The target is a CmcI family methyltransferase from Pseudomonadota.

Target sequence: KPDLIIETGIAHGGSVIMNASLLALLDYCDAQSEGGLLDPSKPKRRVVAVDIDIRSHNRDAIVAHPLAGRIQMIQGSSIDPEVVKQVKTA

Starting minibinder sequence: SNLEQLEELYSIIKDGLRTIYGVYIKEEGKTLSKKKRERLIRDASEEGQSDLDTIDSIYEYLKN

The predicted pose of the binder on its target:
Amino acid sequence: KPDLIIETGIAHGGSVIMNASLLALLDYCDAQSEGGLLDPSKPKRRVVAVDIDIRSHNRDAIVAHPLAGRIQMIQGSSIDPEVVKQVKTA
Amino acid sequence: SNLEQLEELYSIIKDGLRTIYGVYIKEEGKTLSKKKRERLIRDASEEGQSDLDTIDSIYEYLKN
């Protein structure tokens, strides 16, 4: 059960949103097992998505999503050392 | 309650998936030939439905 998902390629955003959704459900399960409720303002599990070409309509749709707080988008090549550095510190 | 939070999360997740796939089909399809647009719609719709089915299964598991 991962605490962090790293994706390459955002494309339509469906995979990023689906992964963020699954991580939110895992955080819900953790909160339930501790006898409490999930705090939507403090996501524990996150998605980092890297894409060389993030289309504005896809970015806008992802940013507007209620789960956007779990998603960090990094524009650049996955083989670019600066992008790799940003992912490692994400 | 936990169940109420699950219901709210389930609703948010499904609405968000439908929206993101809908935006993708609309915006990416604007400049495609008819044949390419039909392929885009089919492929994206199948992926979206698979995601929604997965969420439904998880929801039923967690609800019970």

All structures and effects on binding described here come from computation, not experiment.

## Variant 1

With L3V/Y21G/E28L, the binder ranks worse than the starting design. In its first helix, Y21 rests against target H12 and G14, and E28 forms a salt bridge with target R55 and a hydrogen bond with H57. Neither glycine nor leucine keeps a steady contact, while position 3 remains marginal. Glycine also tends to destabilize helices, although its share of the loss cannot be separated.

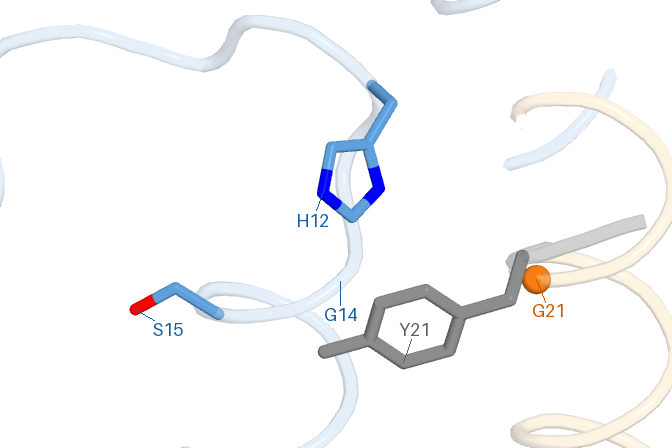
Y21G near target H12, G14 and S15, with the old side chain in gray, the new in orange and target residues in blue. These views use one predicted model apiece and draw its polar contacts as dashes; some don't hold up in repeat predictions, and the text doesn't count them.

## Variant 2

L9N/G16F is expected to be a much weaker binder than the starting design. No reliable complex is predicted. Binder L9 normally covers target A24 and L25, a nonpolar patch that probably suits asparagine poorly. Binder G16 lies just within reach of target H65, where a phenyl ring may not fit.

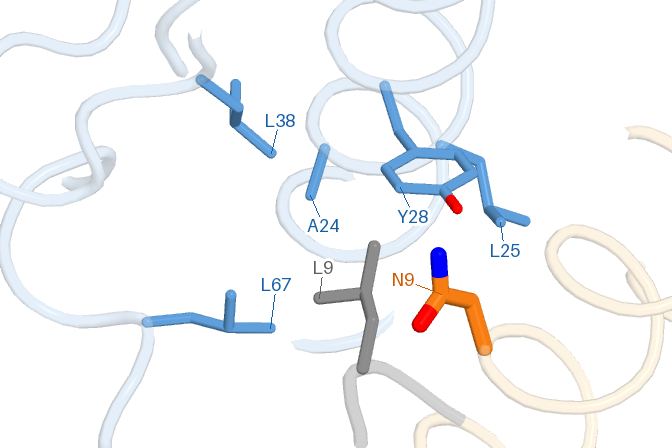
L9N beside target A24, L25, Y28, L38 and L67.

## Variant 3

N2A/Y24Q/D51N ranks better and becomes the best design so far, so all three replacements are carried forward. Binder A2 keeps the hydrogen bond to target Y28, which uses the backbone and needs no asparagine. Binder Q24 still lies against target H12 and adds a hydrogen bond to it. N51 preserves the second helix's contact with target M18 while removing a charge beside that nonpolar side chain. Any of these could contribute.

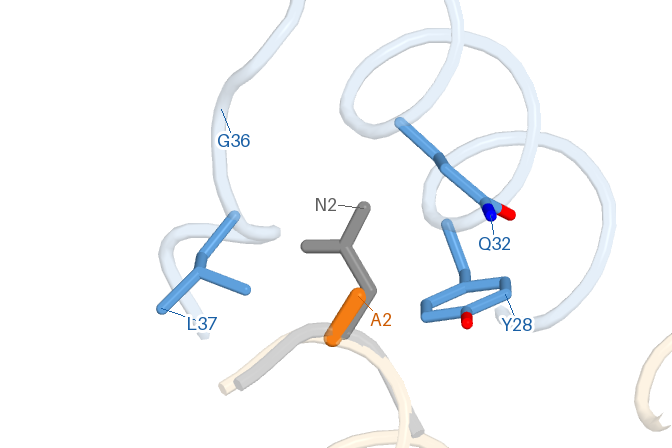
N2A with target Y28, Q32, G36 and L37.

## Variant 4

A2V/L9Q/I55L ranks far worse than the best design so far. Binder Q9 leaves target A24 and L25 for Y28 and P40, V2 loses the backbone hydrogen bond to target Y28, and binder Q5 loses its hold on target Y28, L37 and the L38 backbone. Binder L55 extends from target M18 to S21 and L22, but this and other gains apparently cannot offset the disruption at the start of the first helix.

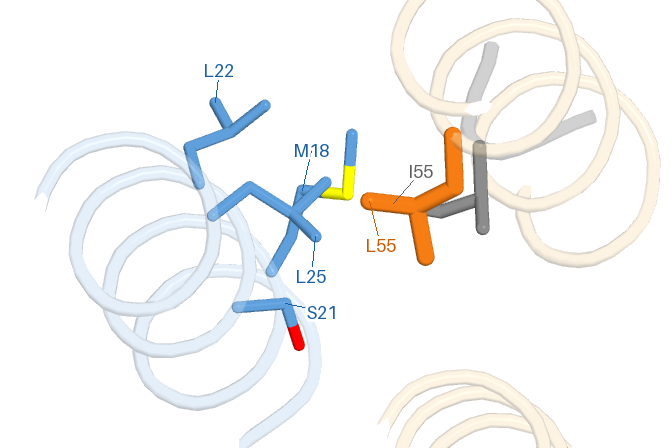
I55L facing target M18, S21, L22 and L25.

## Variant 5

T19N/I20M/S45T ranks about the same as the best design so far and is not kept. Binder M20 retains the isoleucine's contacts with target G13, I17 and A61, giving up G14 and reaching N58 and I62. The site therefore seems to accept a flexible nonpolar chain. Binder N19 only grazes target A61, and position 45 stays off the interface.

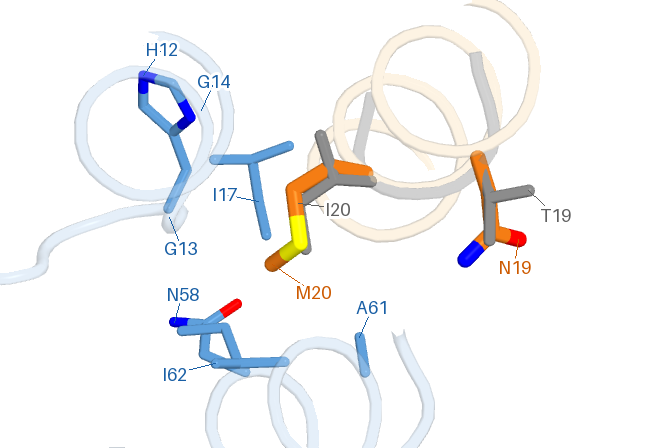
I20M and T19N near target H12, G13, G14, I17, N58, A61 and I62.

## Variant 6

Much weaker binding is expected for L6F/I20Y/T54M, which has no dependable placement on the target. Each replacement enlarges a binder residue already in contact: L6 with target Y28, I20 with G13, G14, I17 and A61, and T54 with M18. Crowding is plausible, since a rigid tyrosine may not adapt as methionine does at position 20, but no single cause is isolated.

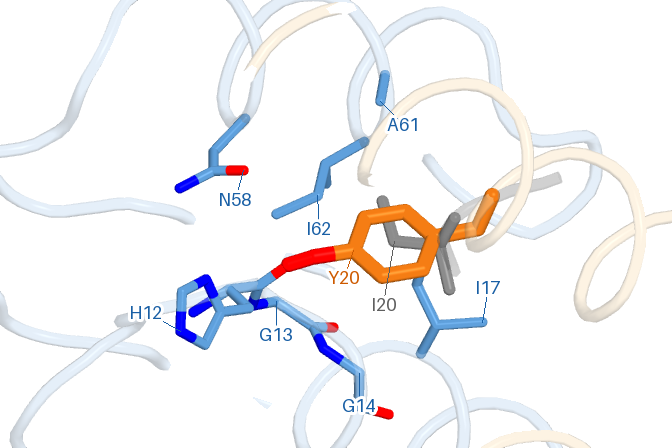
I20Y among target H12, G13, G14, I17, N58, A61 and I62.

## Variant 7

L6I/G16Q ranks far worse than the best design so far, and its binding mode is uncertain. Isoleucine branches closer to the backbone than leucine, which could alter how binder position 6 meets target Y28. Binder G16 sits at the edge of target I17 and H65. Glutamine, like phenylalanine earlier, may need more room than this spot offers.

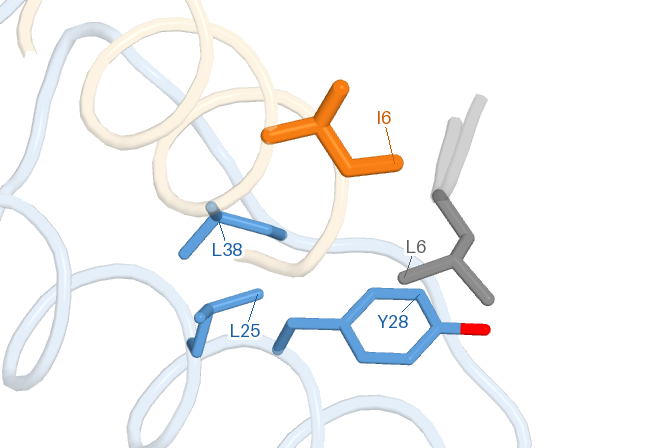
L6I, overlaid on the earlier design's pose, with target L25, Y28 and L38.

## Variant 8

The I13Y/E27R/L62I variant is expected to bind much more weakly. The prediction does not settle on a complex, so only the former contacts offer clues. Binder I13 lies against target S21 and L25, where tyrosine may be too bulky. E27R reverses a charge beside target H57, and L62I reshapes the side chain that meets target Y28 and C29.

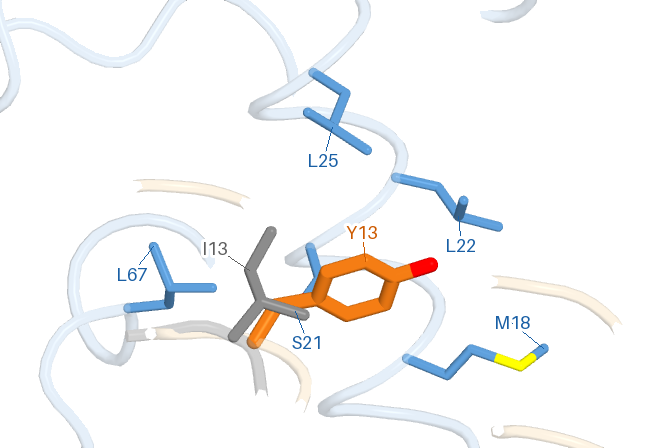
I13Y opposite target M18, S21, L22, L25 and L67.

## Variant 9

Q5Y/I13Y/E47N also ranks far worse, with no trustworthy arrangement of the two chains. Binder Q5 normally touches target Y28, L37 and L38 and hydrogen bonds to the L38 backbone, a geometry that tyrosine is unlikely to reproduce. Binder E47 has only a slight contact with target H12 to lose. The recurrence of I13Y adds to the suspicion that a large ring fits badly there.

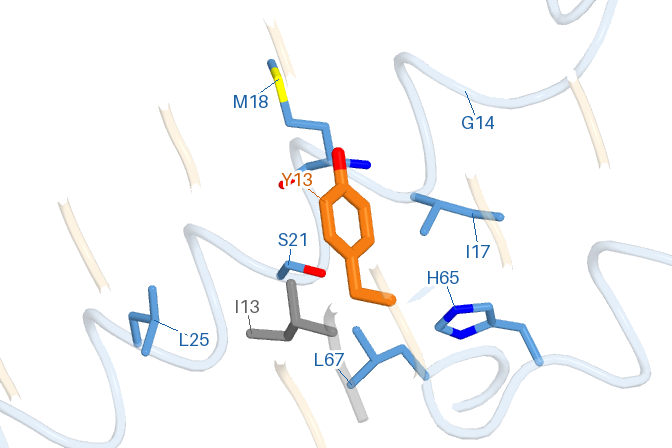
I13Y with target G14, I17, M18, S21, L25, H65 and L67.

## Variant 10

For S1D/I58M, the expectation is a much weaker binder than the best design so far. Binder position 1 skims target L37 both before and after. Binder M58 keeps the contact with target L25 and adds L22, while binder A2 settles against target Y28 and binder L62 loses touch with it. The longer methionine may nudge the second helix, but these modest shifts do not explain so large a drop.

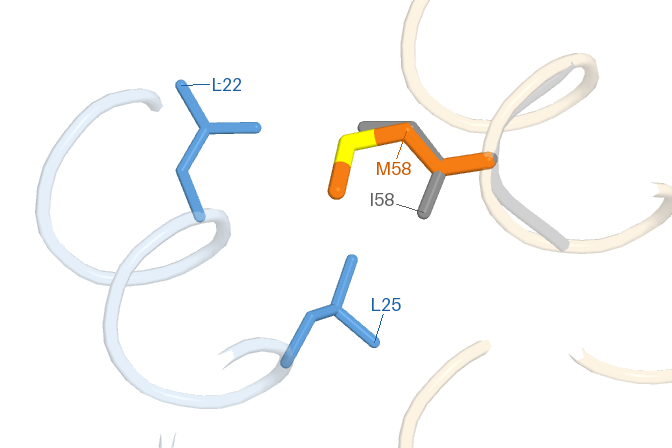
I58M beside target L22 and L25.

## Variant 11

L9E/Q24R/E27L ranks far worse and yields no credible complex. Glutamate at binder position 9 would bring a charge against nonpolar target A24 and L25, and every polar residue tried here has accompanied a large loss. The other replacements remove the binder glutamine that hydrogen bonds to target H12 and the glutamate beside target H57, so they may also contribute.

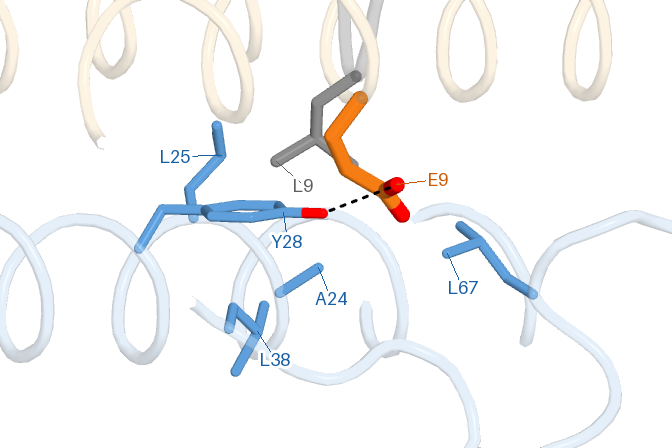
L9E near target A24, L25, Y28, L38 and L67.

## Variant 12

I13S/G16Y is expected to be a far weaker binder. Its position on the target cannot be predicted with confidence. Serine puts a small polar group where binder I13 meets target S21 and L25. Tyrosine again adds bulk at binder position 16, near target I17 and H65, consistent with a need for close approach there.

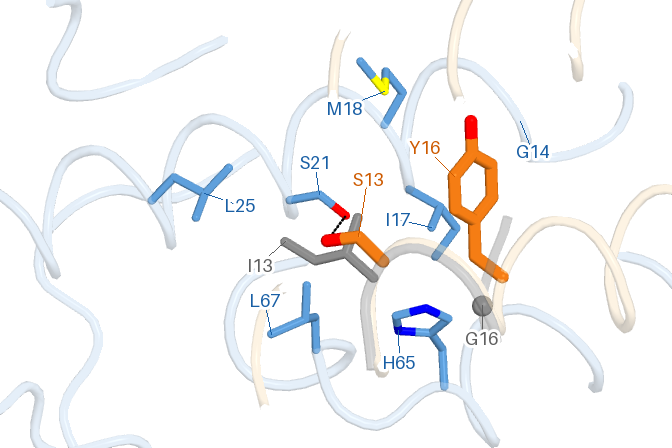
G16Y and I13S with target G14, I17, M18, S21, L25, H65 and L67.

## Variant 13

I13A/E28A is expected to be a stronger binder, and both replacements join the best design so far. Binder A13 gives up target L25 and only brushes S21, while neighboring binder I12 gains target L67. Binder E28, by now only loosely associated with target H12 and H57, becomes an alanine with no steady contact. The hydrogen bond from binder Q24 to target H12 also disappears.

The contacts alone do not account for the gain. Alanine favors helices, and its small size may let the first helix seat more comfortably. The earlier loss with I13S could thus reflect the accompanying G16Y, or serine's polarity and lower helix propensity.

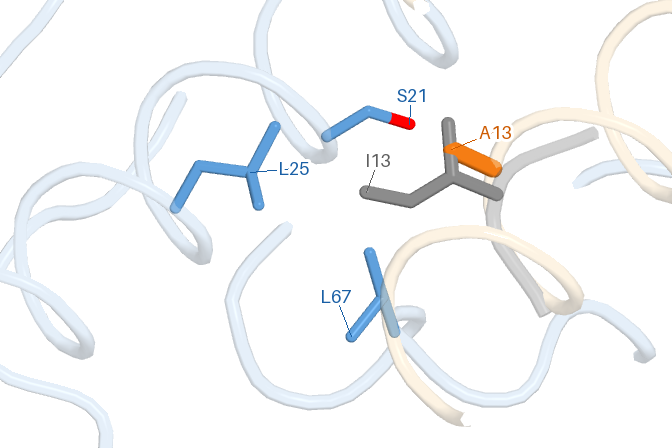
I13A facing target S21, L25 and L67.

## Variant 14

Against the updated best design so far, Q5V/I12A ranks far worse. Binder V5 still touches target Y28, L37 and L38, but its side chain cannot hydrogen bond to the L38 backbone. Binder A12 keeps target P66 and gains a backbone hydrogen bond to H65, yet no longer reaches L67. Both replacements give up an interaction with a target loop, and either could underlie the decline.

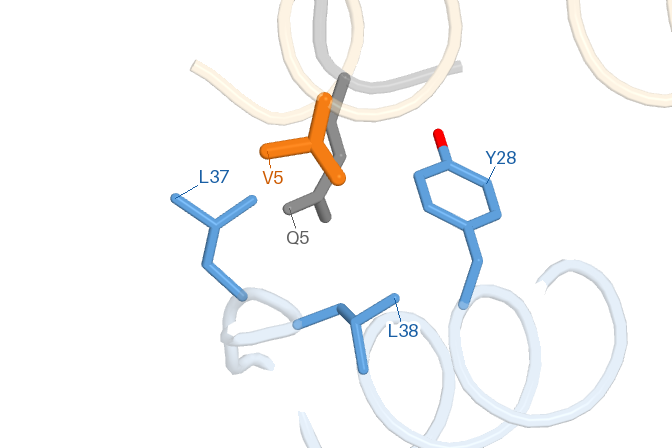
Q5V against target Y28, L37 and L38.

## Variant 15

L17I/Q24F/I55L is expected to be a weaker binder than the best design so far. Each position keeps its partners: binder 17 meets target I17 and M18, binder 24 meets H12, and binder 55 meets M18. With some contacts even added elsewhere, there is no evident explanation. Side-chain shape around M18 may matter, or target H12 may prefer glutamine to an aromatic neighbor.

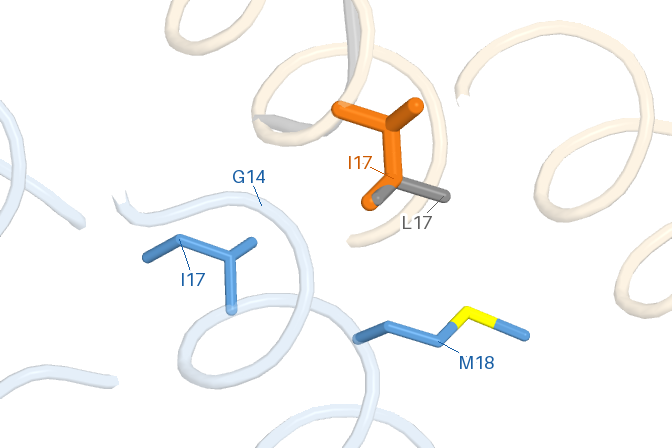
L17I next to target G14, I17 and M18.

## Variant 16

With I58L/L62Y, the design ranks far worse. Binder L58 makes firmer contact with target L25 than isoleucine does, but binder Y62 retains only target C29 and loses Y28. Binder L62 also parted from Y28 in the I58M variant, which suggests that this contact helps secure the second helix.

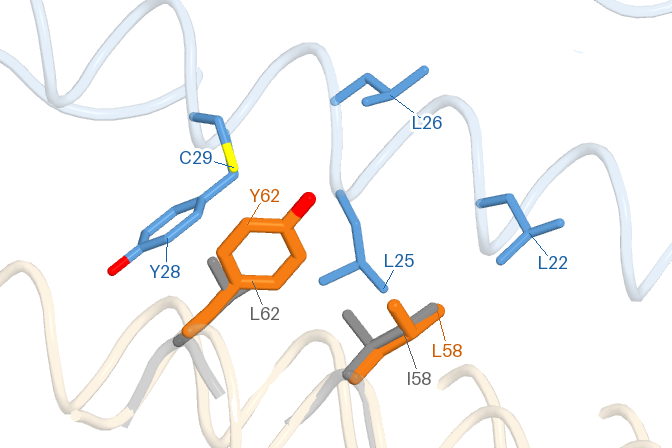
L62Y and I58L with target L22, L25, L26, Y28 and C29.

## Variant 17

E8S/Y21F is expected to bind much more weakly than the best design so far. Binder position 8 has no steady target contact in either form, and F21 loses the tyrosine's contact with target G14. The hydroxyl may help position the ring, or serine may weaken the helix. The contact changes are too small to explain the size of the loss.

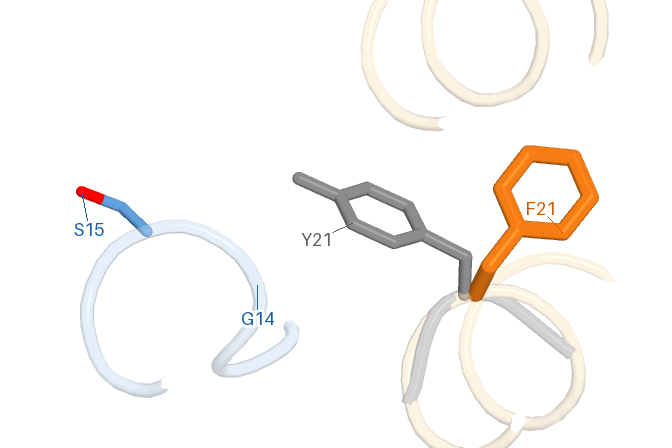
Y21F near target G14 and S15.

## Best design and target preferences

The best design overall is variant 13, which carries N2A/I13A/Y24Q/E28A/D51N. It ranks far better than the starting design, and its interface is predicted with confidence.

Final sequence: SALEQLEELYSIAKDGLRTIYGVQIKEAGKTLSKKKRERLIRDASEEGQSNLDTIDSIYEYLKN

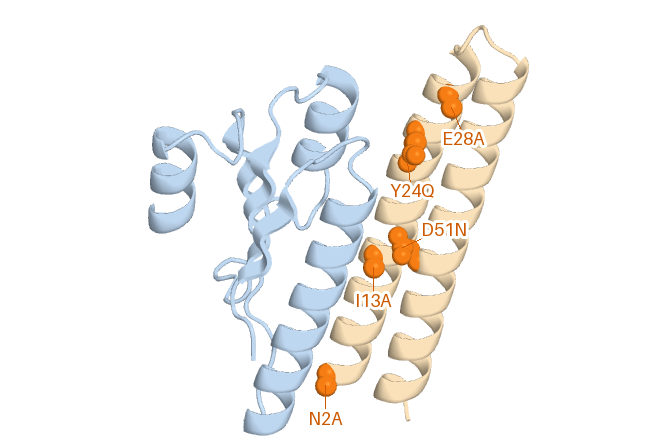
The final complex, with the target in pale blue, the binder in pale orange and side chains that differ from the start as orange spheres.

The predictions favor a largely nonpolar binding face with a few well-placed polar groups, although replacements were always combined and individual preferences remain inferences. Around target A24, L25, Y28 and C29, they favor leucines at binder positions 6, 9 and 62, with isoleucine retained at 58. Binder Q5 supplies a hydrogen bond to the target L38 backbone, and the backbone of binder A2 supplies one to target Y28.

In the middle of the interface, the predictions favor binder I12 against target P66 and L67, with small residues at binder positions 13 (alanine) and 16 (glycine). Target M18 is covered by binder L17, N51, T54 and I55. Toward target H12, G14, I17 and H57, they favor isoleucine or methionine at binder position 20, tyrosine at 21 and glutamine at 24, with binder V23 and E27 against H57. Binder position 28 can be alanine, so its original salt bridge appears dispensable.

The predictions argue against polar residues at binder position 9, bulky side chains at 13 or 16, aromatic rings at 5, 6, 20 or 62, and replacing Y21. Added contacts alone are a poor guide, as several variants gain them and still rank worse.